Mutations in a minibinder against an Acinetobacter helix-turn-helix protein

The starting design is an 82-residue minibinder that lays two helices and their adjoining loops against a mostly helical face of its target, a helix-turn-helix domain-containing protein from Acinetobacter. All structures and binding outcomes here are computed, and none is measured.

Target sequence: MLDKKFFNTPLGLKHILAYELYVTHGLYQKDIAKFLGCSNNTVANYVKKLNKYKHLNDFKVLIEAKSDQVKDALIQINNSTNFPIS

Starting design: SRIRRLFERAMRAAFRLHRRRFRELDQRALAQHGKKGTISNALQVSYVRQLVSLFKAYVRRKAAIRAKYGMLGAPEPPPDDQ

Predicted complex (target, then binder):
Amino acid sequence: MLDKKFFNTPLGLKHILAYELYVTHGLYQKDIAKFLGCSNNTVANYVKKLNKYKHLNDFKVLIEAKSDQVKDALIQINNSTNFPIS
Amino acid sequence: SRIRRLFERAMRAAFRLHRRRFRELDQRALAQHGKKGTISNALQVSYVRQLVSLFKAYVRRKAAIRAKYGMLGAPEPPPDDQ
């Protein structure tokens, strides 16, 4: 059963960011780790934990509810990893 | 060389500082919002904006290290604790 309160905590938000940036947006876990200030193993563990819920409708609704935060993070990561070199 | 070793040490230190600042942010957020740690939607947006702010500072710090050692375009070394 999905613990919805967890996803309204800072740690829960980081899990959602790691999951969505990796699974939905295809970023490398090493880049997600740099954004979240953690190790690659931590990102992998967050993704693995949430992958159990991927088929639940409540989880899909939760992911949609956080989509604006995920999109903002994605924009900032992309801007920081695509610097022109002159 | 010596310059490459100093550069790599500085880049690793920058990542360690970045990780420390994220841990401090999380600890402050937990202390501000009680034992359960849940926060309102507005505070969730603010928290993500703070993550973004820390990440931007980290990117700027790496750029400064590259300029200091003349390593503009040098790849980052892997973190110590991959």
């Amino acid at each position: 059963m999905l613990d919805k309160k967890f996803f309204n905590t800072p740690l829960g938000l980081k899990h959602i960011l790691a999951y969505e940036l990796y699974v939905t947006h295809g970023l490398y876990q090493k880049d997600i780790a740099k954004f979240l200030g953690c190790s690659n193993n931590t990102v992998a563990n967050y993704v693995k934990k949430l992958n159990k819920y991927k088929h639940l409708n409540d989880f899909k609704v939760l992911i949609e509810a956080k989509s604006d935060q995920v999109k903002d993070a994605l924009i900032q990561i992309n801007n920081s990893t695509n610097f022109p070199i002159s | 060389s010596r310059i490459r070793r100093l550069f790599e040490r500085a880049m690793r230190a920058a990542f360690r500082l970045h990780r420390r600042r994220f841990r401090e942010l999380d600890q402050r957020a937990l202390a501000q919002h009680g034992k359960k740690g849940t926060i309102s939607n507005a505070l969730q947006v603010s928290y993500v904006r703070q993550l973004v702010s820390l990440f931007k500072a980290y990117v700027r710090r790496k750029a400064a290290i590259r300029a200091k050692y003349g390593m503009l375009g040098a790849p980052e070394p892997p973190p110590d604790d991959q």

The binder's first helix meets target Lys14 and the stretch from Lys34 to Gly37, and the following loop runs past target Lys5, Asn8 and Pro10. The second helix extends from target Asn8 across Phe35 to Gln76 and Ser80, and the tail returns to target Lys34. Each mutant is built on the running best, initially the starting design, and compared with it.

D26Q replaces Asp26 in the first helix, which forms a salt bridge with target Lys14. The mutation seems to diminish predicted affinity greatly. Gln26 only grazes the lysine, suggesting that a neutral amide cannot stand in for the negative charge.

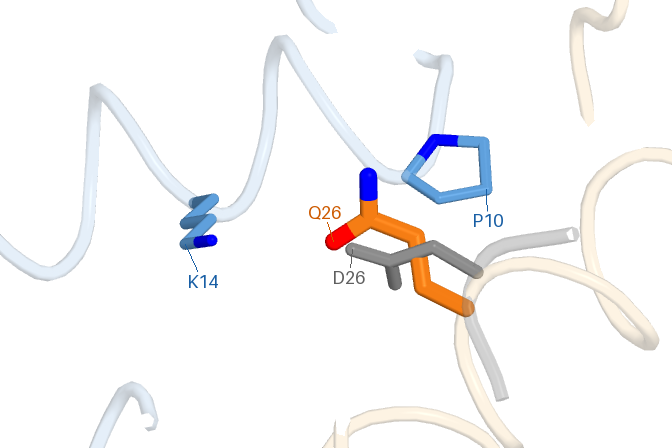
D26Q beside target Pro10 and Lys14, with the old side chain gray, the new one orange and target residues blue. Here and below, any dashes link polar atoms that lie close in one sampled model; the discussion ignores those that don't recur across predictions.

R19Q and Y58W change Arg19, which rests on target Gly37, and Tyr58, which lies against target Lys34. If both were made, binding would probably be compromised. Trp58 still meets Lys34, but Gln19 hardly reaches Gly37, and binder Lys56 loses its hydrogen bond to target Gln76. The cost cannot be assigned to either mutation alone.

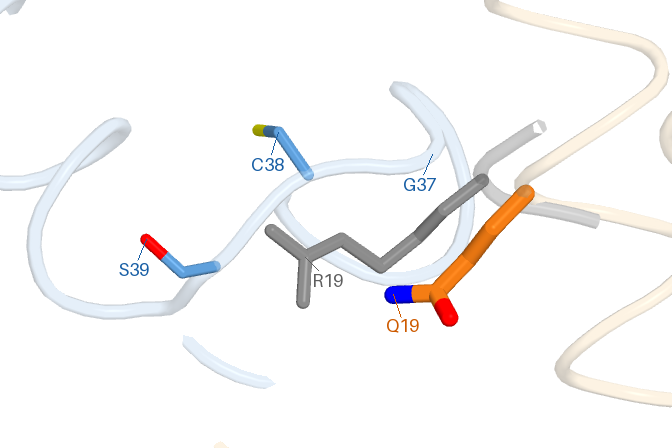
R19Q near target Gly37, Cys38 and Ser39.

H33M and E76D alter His33, a first-helix residue without steady target contact, and Glu76, the tail's salt-bridge partner for target Lys34. With the pair, computed affinity rises, and both are carried forward. Met33 settles on target Thr9, Asp76 keeps the bridge while also packing against Lys34, and binder His18 gains a hydrogen bond to the backbone of target Phe35. Added nonpolar contact, a closer-fitting acid or both may be responsible.

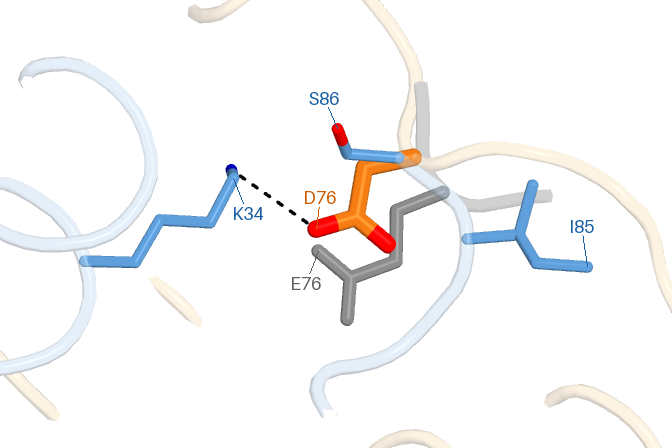
E76D with target Lys34, Ile85 and Ser86.

K56Y replaces Lys56 in the second helix, which hydrogen-bonds to target Gln76 and touches Ser80. Modelled binding is essentially preserved, and the mutation is not kept. Tyr56 bonds to the Gln76 backbone and still meets Ser80, so another long hydrogen-bond donor appears to serve.

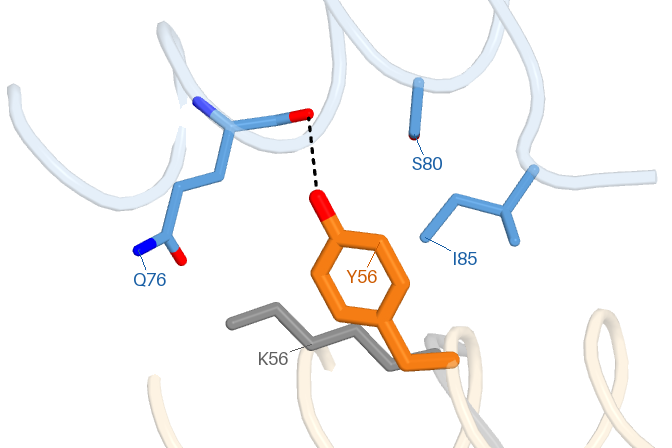
K56Y with target Gln76, Ser80 and Ile85.

G37S and T38L change the binder's central loop, where Gly37 brushes target Thr9 and Thr38 sits against target Lys5 and Asn8. Predicted affinity decreases relative to the running best. Neither new residue holds a steady contact, and binder Ile39 loses its backbone hydrogen bond to Asn8. One or both mutations may disturb the loop shape that aligns the two backbones.

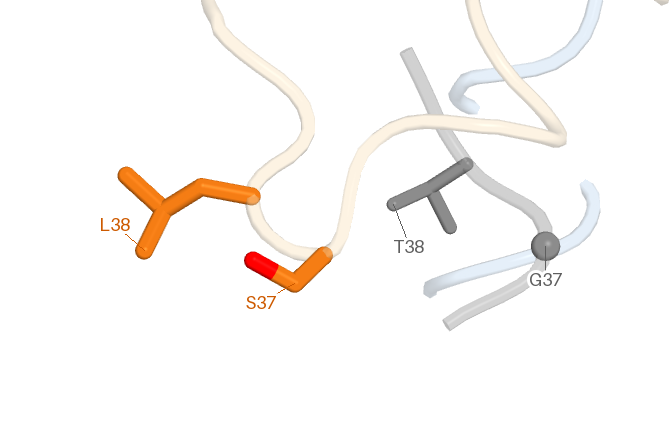
G37S and T38L, with the old binder laid onto the new pose and no target residue near enough to draw.

P75F replaces Pro75 in the tail, which only skims target Ser86. Compared with the running best, it is predicted to preserve affinity, and it is not adopted. Phe75 finds no steady partner, and the bond from binder Lys56 to target Gln76 disappears without evident cost.

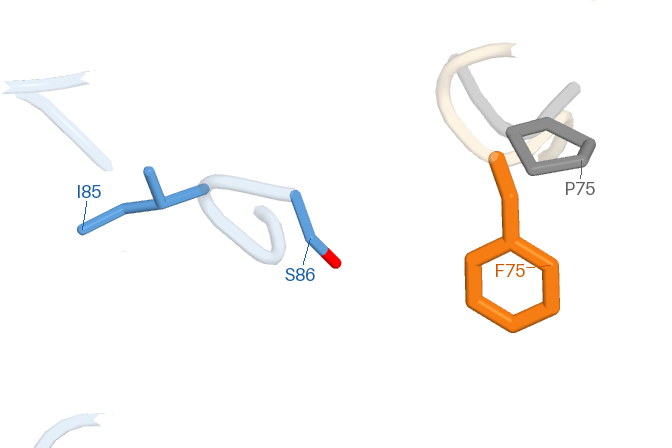
P75F near target Ile85 and Ser86.

V45L enlarges Val45, which contacts target Gln69 from the second helix. The mutation seems to diminish modelled affinity. Leu45 reaches target Asp68 as well as Gln69, but binder Val52 leaves target Ala73, and first-helix contacts with target Phe35 and Gly37 are lost. The longer side chain may nudge the binder out of its seat.

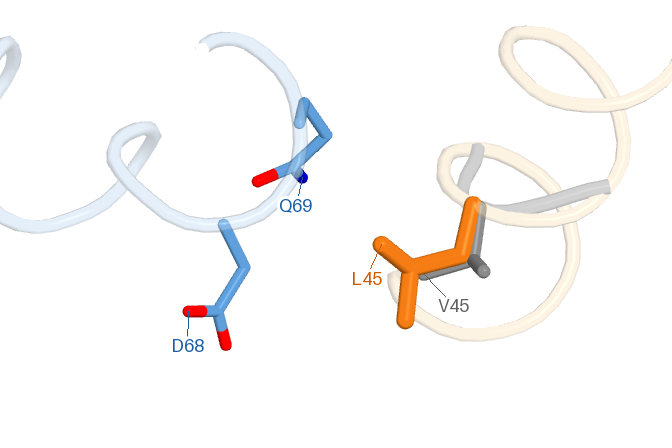
V45L against target Asp68 and Gln69.

F15L and V48I change Phe15, which covers target Lys34 and Gly37, and Val48, which lightly touches target Leu17, Gln69 and Ala73. If both were made, binding would be expected to stay about the same, and neither is retained. Leu15 has no steady contact, while Ile48 grazes target Leu13 and Ala73. The ring at position 15 looks dispensable, unless Ile48 offsets its loss.

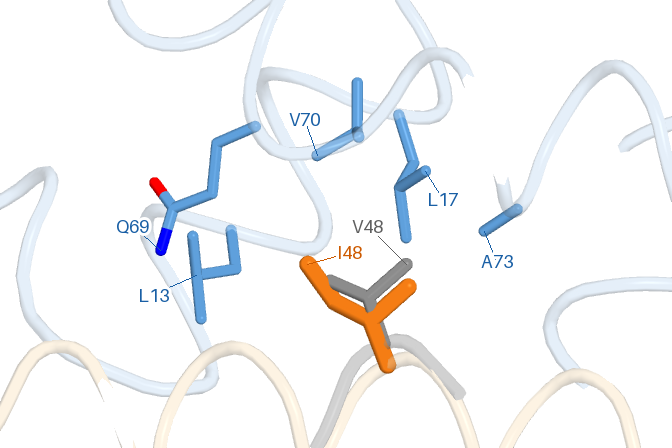
V48I among target Leu13, Leu17, Gln69, Val70 and Ala73.

Y58D and P75Y replace Tyr58, lying on target Lys34, and Pro75, at the edge of target Ser86. With these mutations, computed affinity stays roughly where it was, and the running best stands. Neither new side chain engages the target steadily. Some first-helix contacts lapse, while binder Phe22 gains target Phe35 and binder Phe55 gains target Ser80. Both mutated positions appear peripheral.

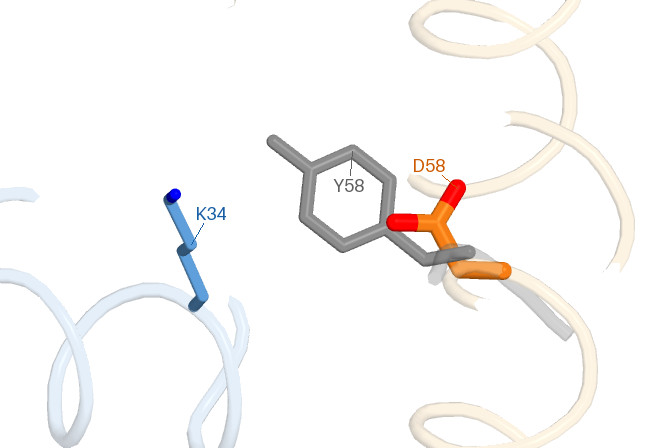
Y58D, from the double mutant, near target Lys34.

Y47Q and R66K alter the second helix, where Tyr47 lies across target Pro10 and Leu13 and Arg66 just reaches target Pro84 and Ile85. Predicted binding is severely impaired. Gln47 keeps the same partners, Lys66 has no steady one, and binder Lys62 comes close to the like-charged target Lys34. Loss of an aromatic ring from a nonpolar patch and charge repulsion are plausible causes, though neither mutation is tested alone.

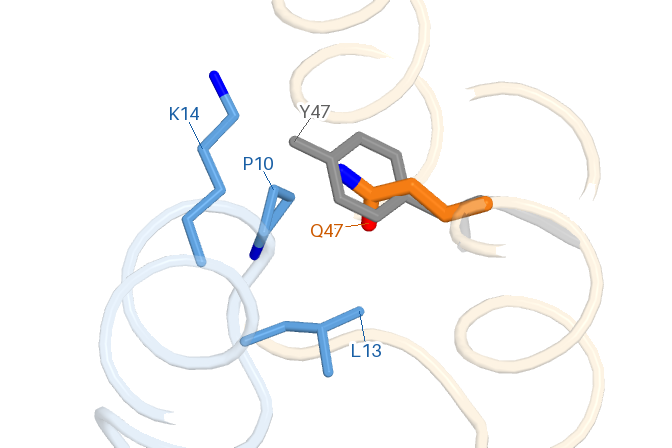
Y47Q with target Pro10, Leu13 and Lys14.

R19I and D26L put nonpolar side chains in place of Arg19, which meets target Gly37, and Asp26, the partner of target Lys14. Against the running best, computed affinity decreases sharply. The mutant cannot be placed reliably on the target, so its contacts are unknown. Loss of the salt bridge would agree with D26Q, although R19I may contribute.

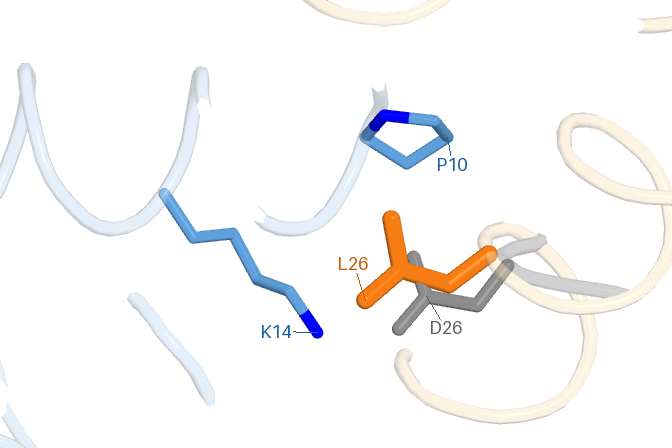
D26L near target Pro10 and Lys14, with the mutant laid onto the earlier design's pose.

Y58D on its own removes the Tyr58 ring from target Lys34. It is predicted to leave affinity near that of the running best and is not carried forward. Asp58 forms no steady contact despite the nearby positive charge. Binder Phe15 and Arg19 release target Gly37, and binder His18 loses its bond to target Phe35, which suggests that these contacts add little.

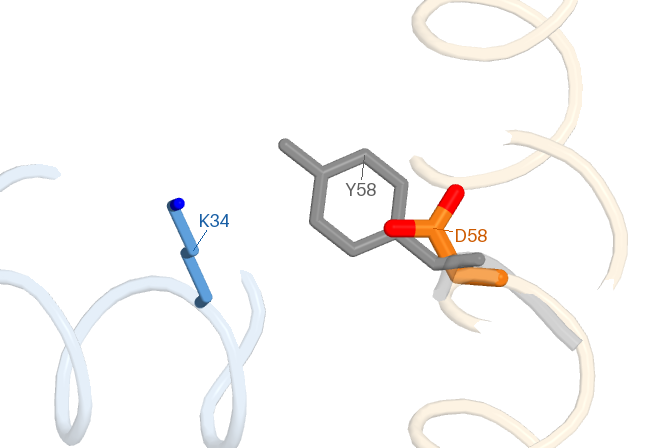
Y58D, as a single mutation, near target Lys34.

I39L changes Ile39 in the central loop, which pairs backbone to backbone with target Asn8 and leans on Pro10. The mutation seems to enhance predicted affinity and joins the running best. Leu39 makes the same contacts, so they do not explain the gain. Moving the side-chain branch away from the backbone may ease the loop's fit.

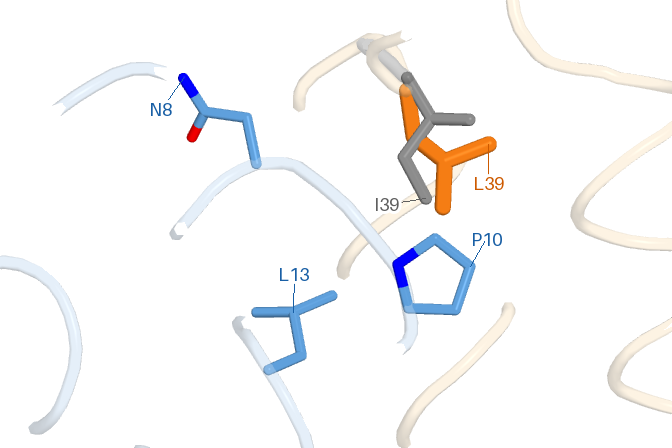
I39L with target Asn8, Pro10 and Leu13.

K56S shortens Lys56, which now lies along target Gln76 and hydrogen-bonds to it. If this mutation were made, binding would be expected to weaken. Ser56 scarcely reaches Gln76, and binder Val52 loses target Ala73, although other second-helix contacts form. Since tyrosine is tolerated here and the hydrogen bond lapses harmlessly under P75F, side-chain reach may matter more than the bond itself.

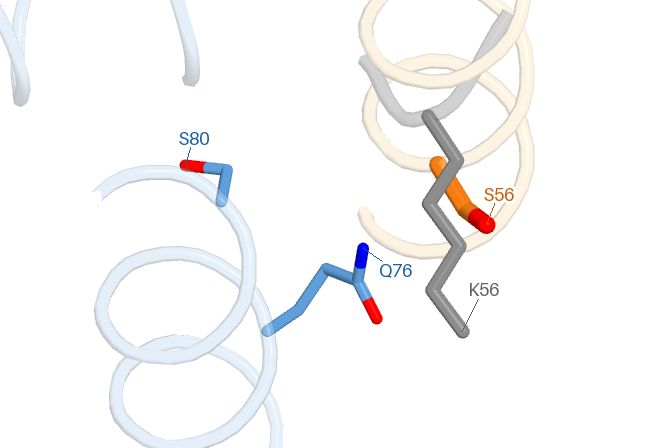
K56S near target Gln76 and Ser80.

F15N and V59S put polar residues in place of Phe15, on target Lys34 and Gly37, and Val59, on target Pro84. With the pair, modelled affinity falls. Asn15 has no steady partner, Ser59 only brushes target Ile85, and binder Phe55 parts from target Ile77. Reduced nonpolar packing at either position could account for this, consistent with the earlier tolerance of Leu15.

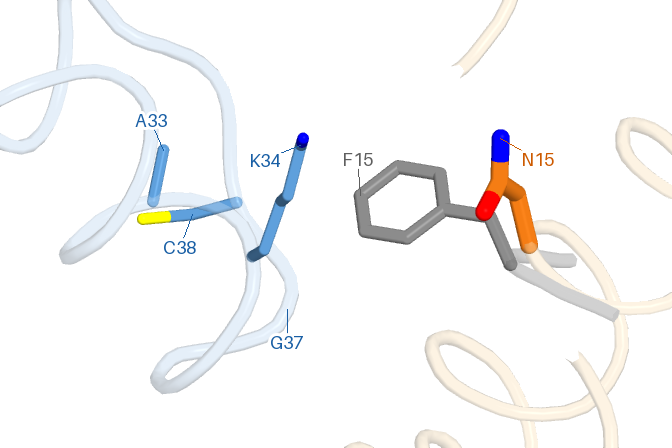
F15N near target Ala33, Lys34, Gly37 and Cys38.

F22N and A42E change Phe22, which rests against target Lys14 and Leu36, and Ala42, a second-helix residue without steady target contact. Predicted binding is improved, and both mutations are kept. Asn22 just skims target Phe35 and Leu36, Glu42 makes no steady contact, and binder Tyr58 regains target Lys34. These contacts do not readily explain the result. Less bulk beside Lys14, or an added acid on a strongly basic binder, might help.

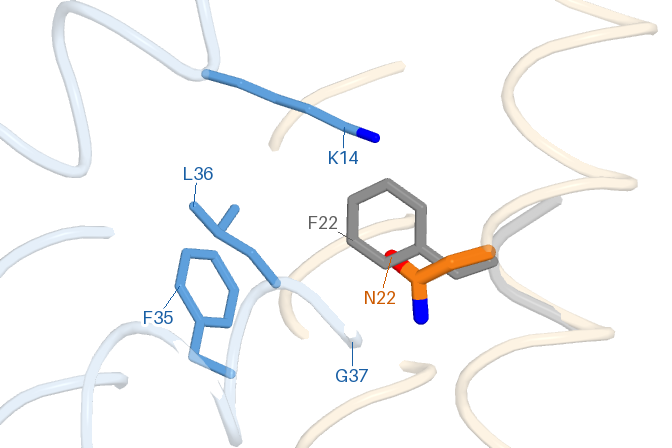
F22N with target Lys14, Phe35, Leu36 and Gly37.

M33T and L51F replace Met33, which spans target Thr9 and Pro10, and Leu51, which sits on target Phe35. Compared with the running best, the pair is predicted to reduce affinity greatly. Thr33 keeps only Pro10, and Phe51 moves to target Lys14 and Leu36. Despite new contacts elsewhere, binder Val48 loses target Leu17 and Val70, and binder Val52 loses target Ile77. The larger ring may pry the second helix from its nonpolar bed, but M33T could share the cost.

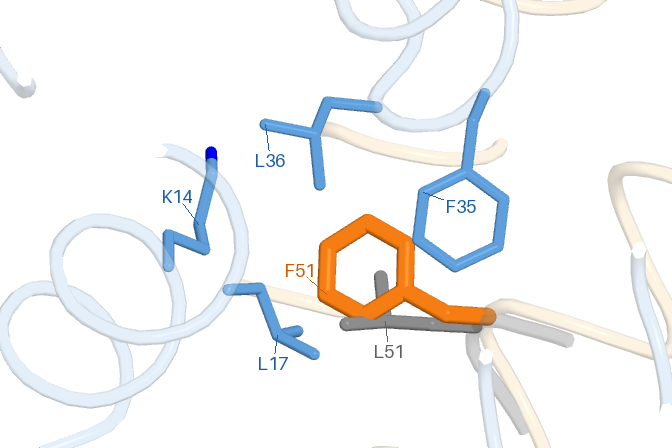
L51F among target Lys14, Leu17, Phe35 and Leu36.

The best design overall carries F22N, H33M, I39L, A42E and E76D. It is predicted to bind far better than the start, and its interface is modelled with confidence.

Final design: SRIRRLFERAMRAAFRLHRRRNRELDQRALAQMGKKGTLSNELQVSYVRQLVSLFKAYVRRKAAIRAKYGMLGAPDPPPDDQ

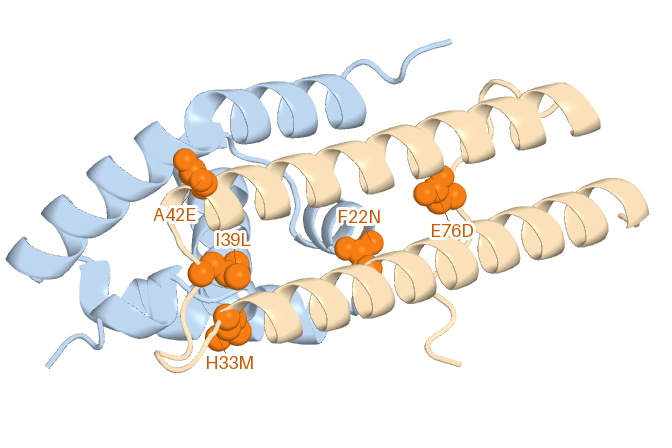
The whole final complex, with the target pale blue, the binder pale orange and side chains that differ from the start as orange spheres.

The predictions favor a binder with a nonpolar center and acids facing the target's lysines. The clearest preference is for Asp26 opposite target Lys14, while Asp76 offers a similar pairing with target Lys34. In the center, binder Val48, Leu51, Val52 and Phe55 cover target Leu17, Phe35, Val70, Ala73 and Ile77, with a compact Val45 alongside. Around target Pro10, the favored binder residues are Leu39 and, on the evidence of paired mutations, an aromatic Tyr47 and a long nonpolar Met33. The loop should keep its backbone bond to target Asn8, near the hydrogen bonds from binder Gln44 to target Asn8, Lys66 and Gln69. Binder position 56 suits a side chain long enough to reach target Gln76.

The predictions argue against neutralizing binder Asp26, lengthening Val45 or trimming Lys56. Less certainly, because the mutations come in pairs, they also disfavor altering binder Gly37 and Thr38, adding bulk at position 51, and making both 15 and 59 polar. Binder positions 58 and 75 allow more freedom, and position 22 does not need its ring, at least alongside Glu42.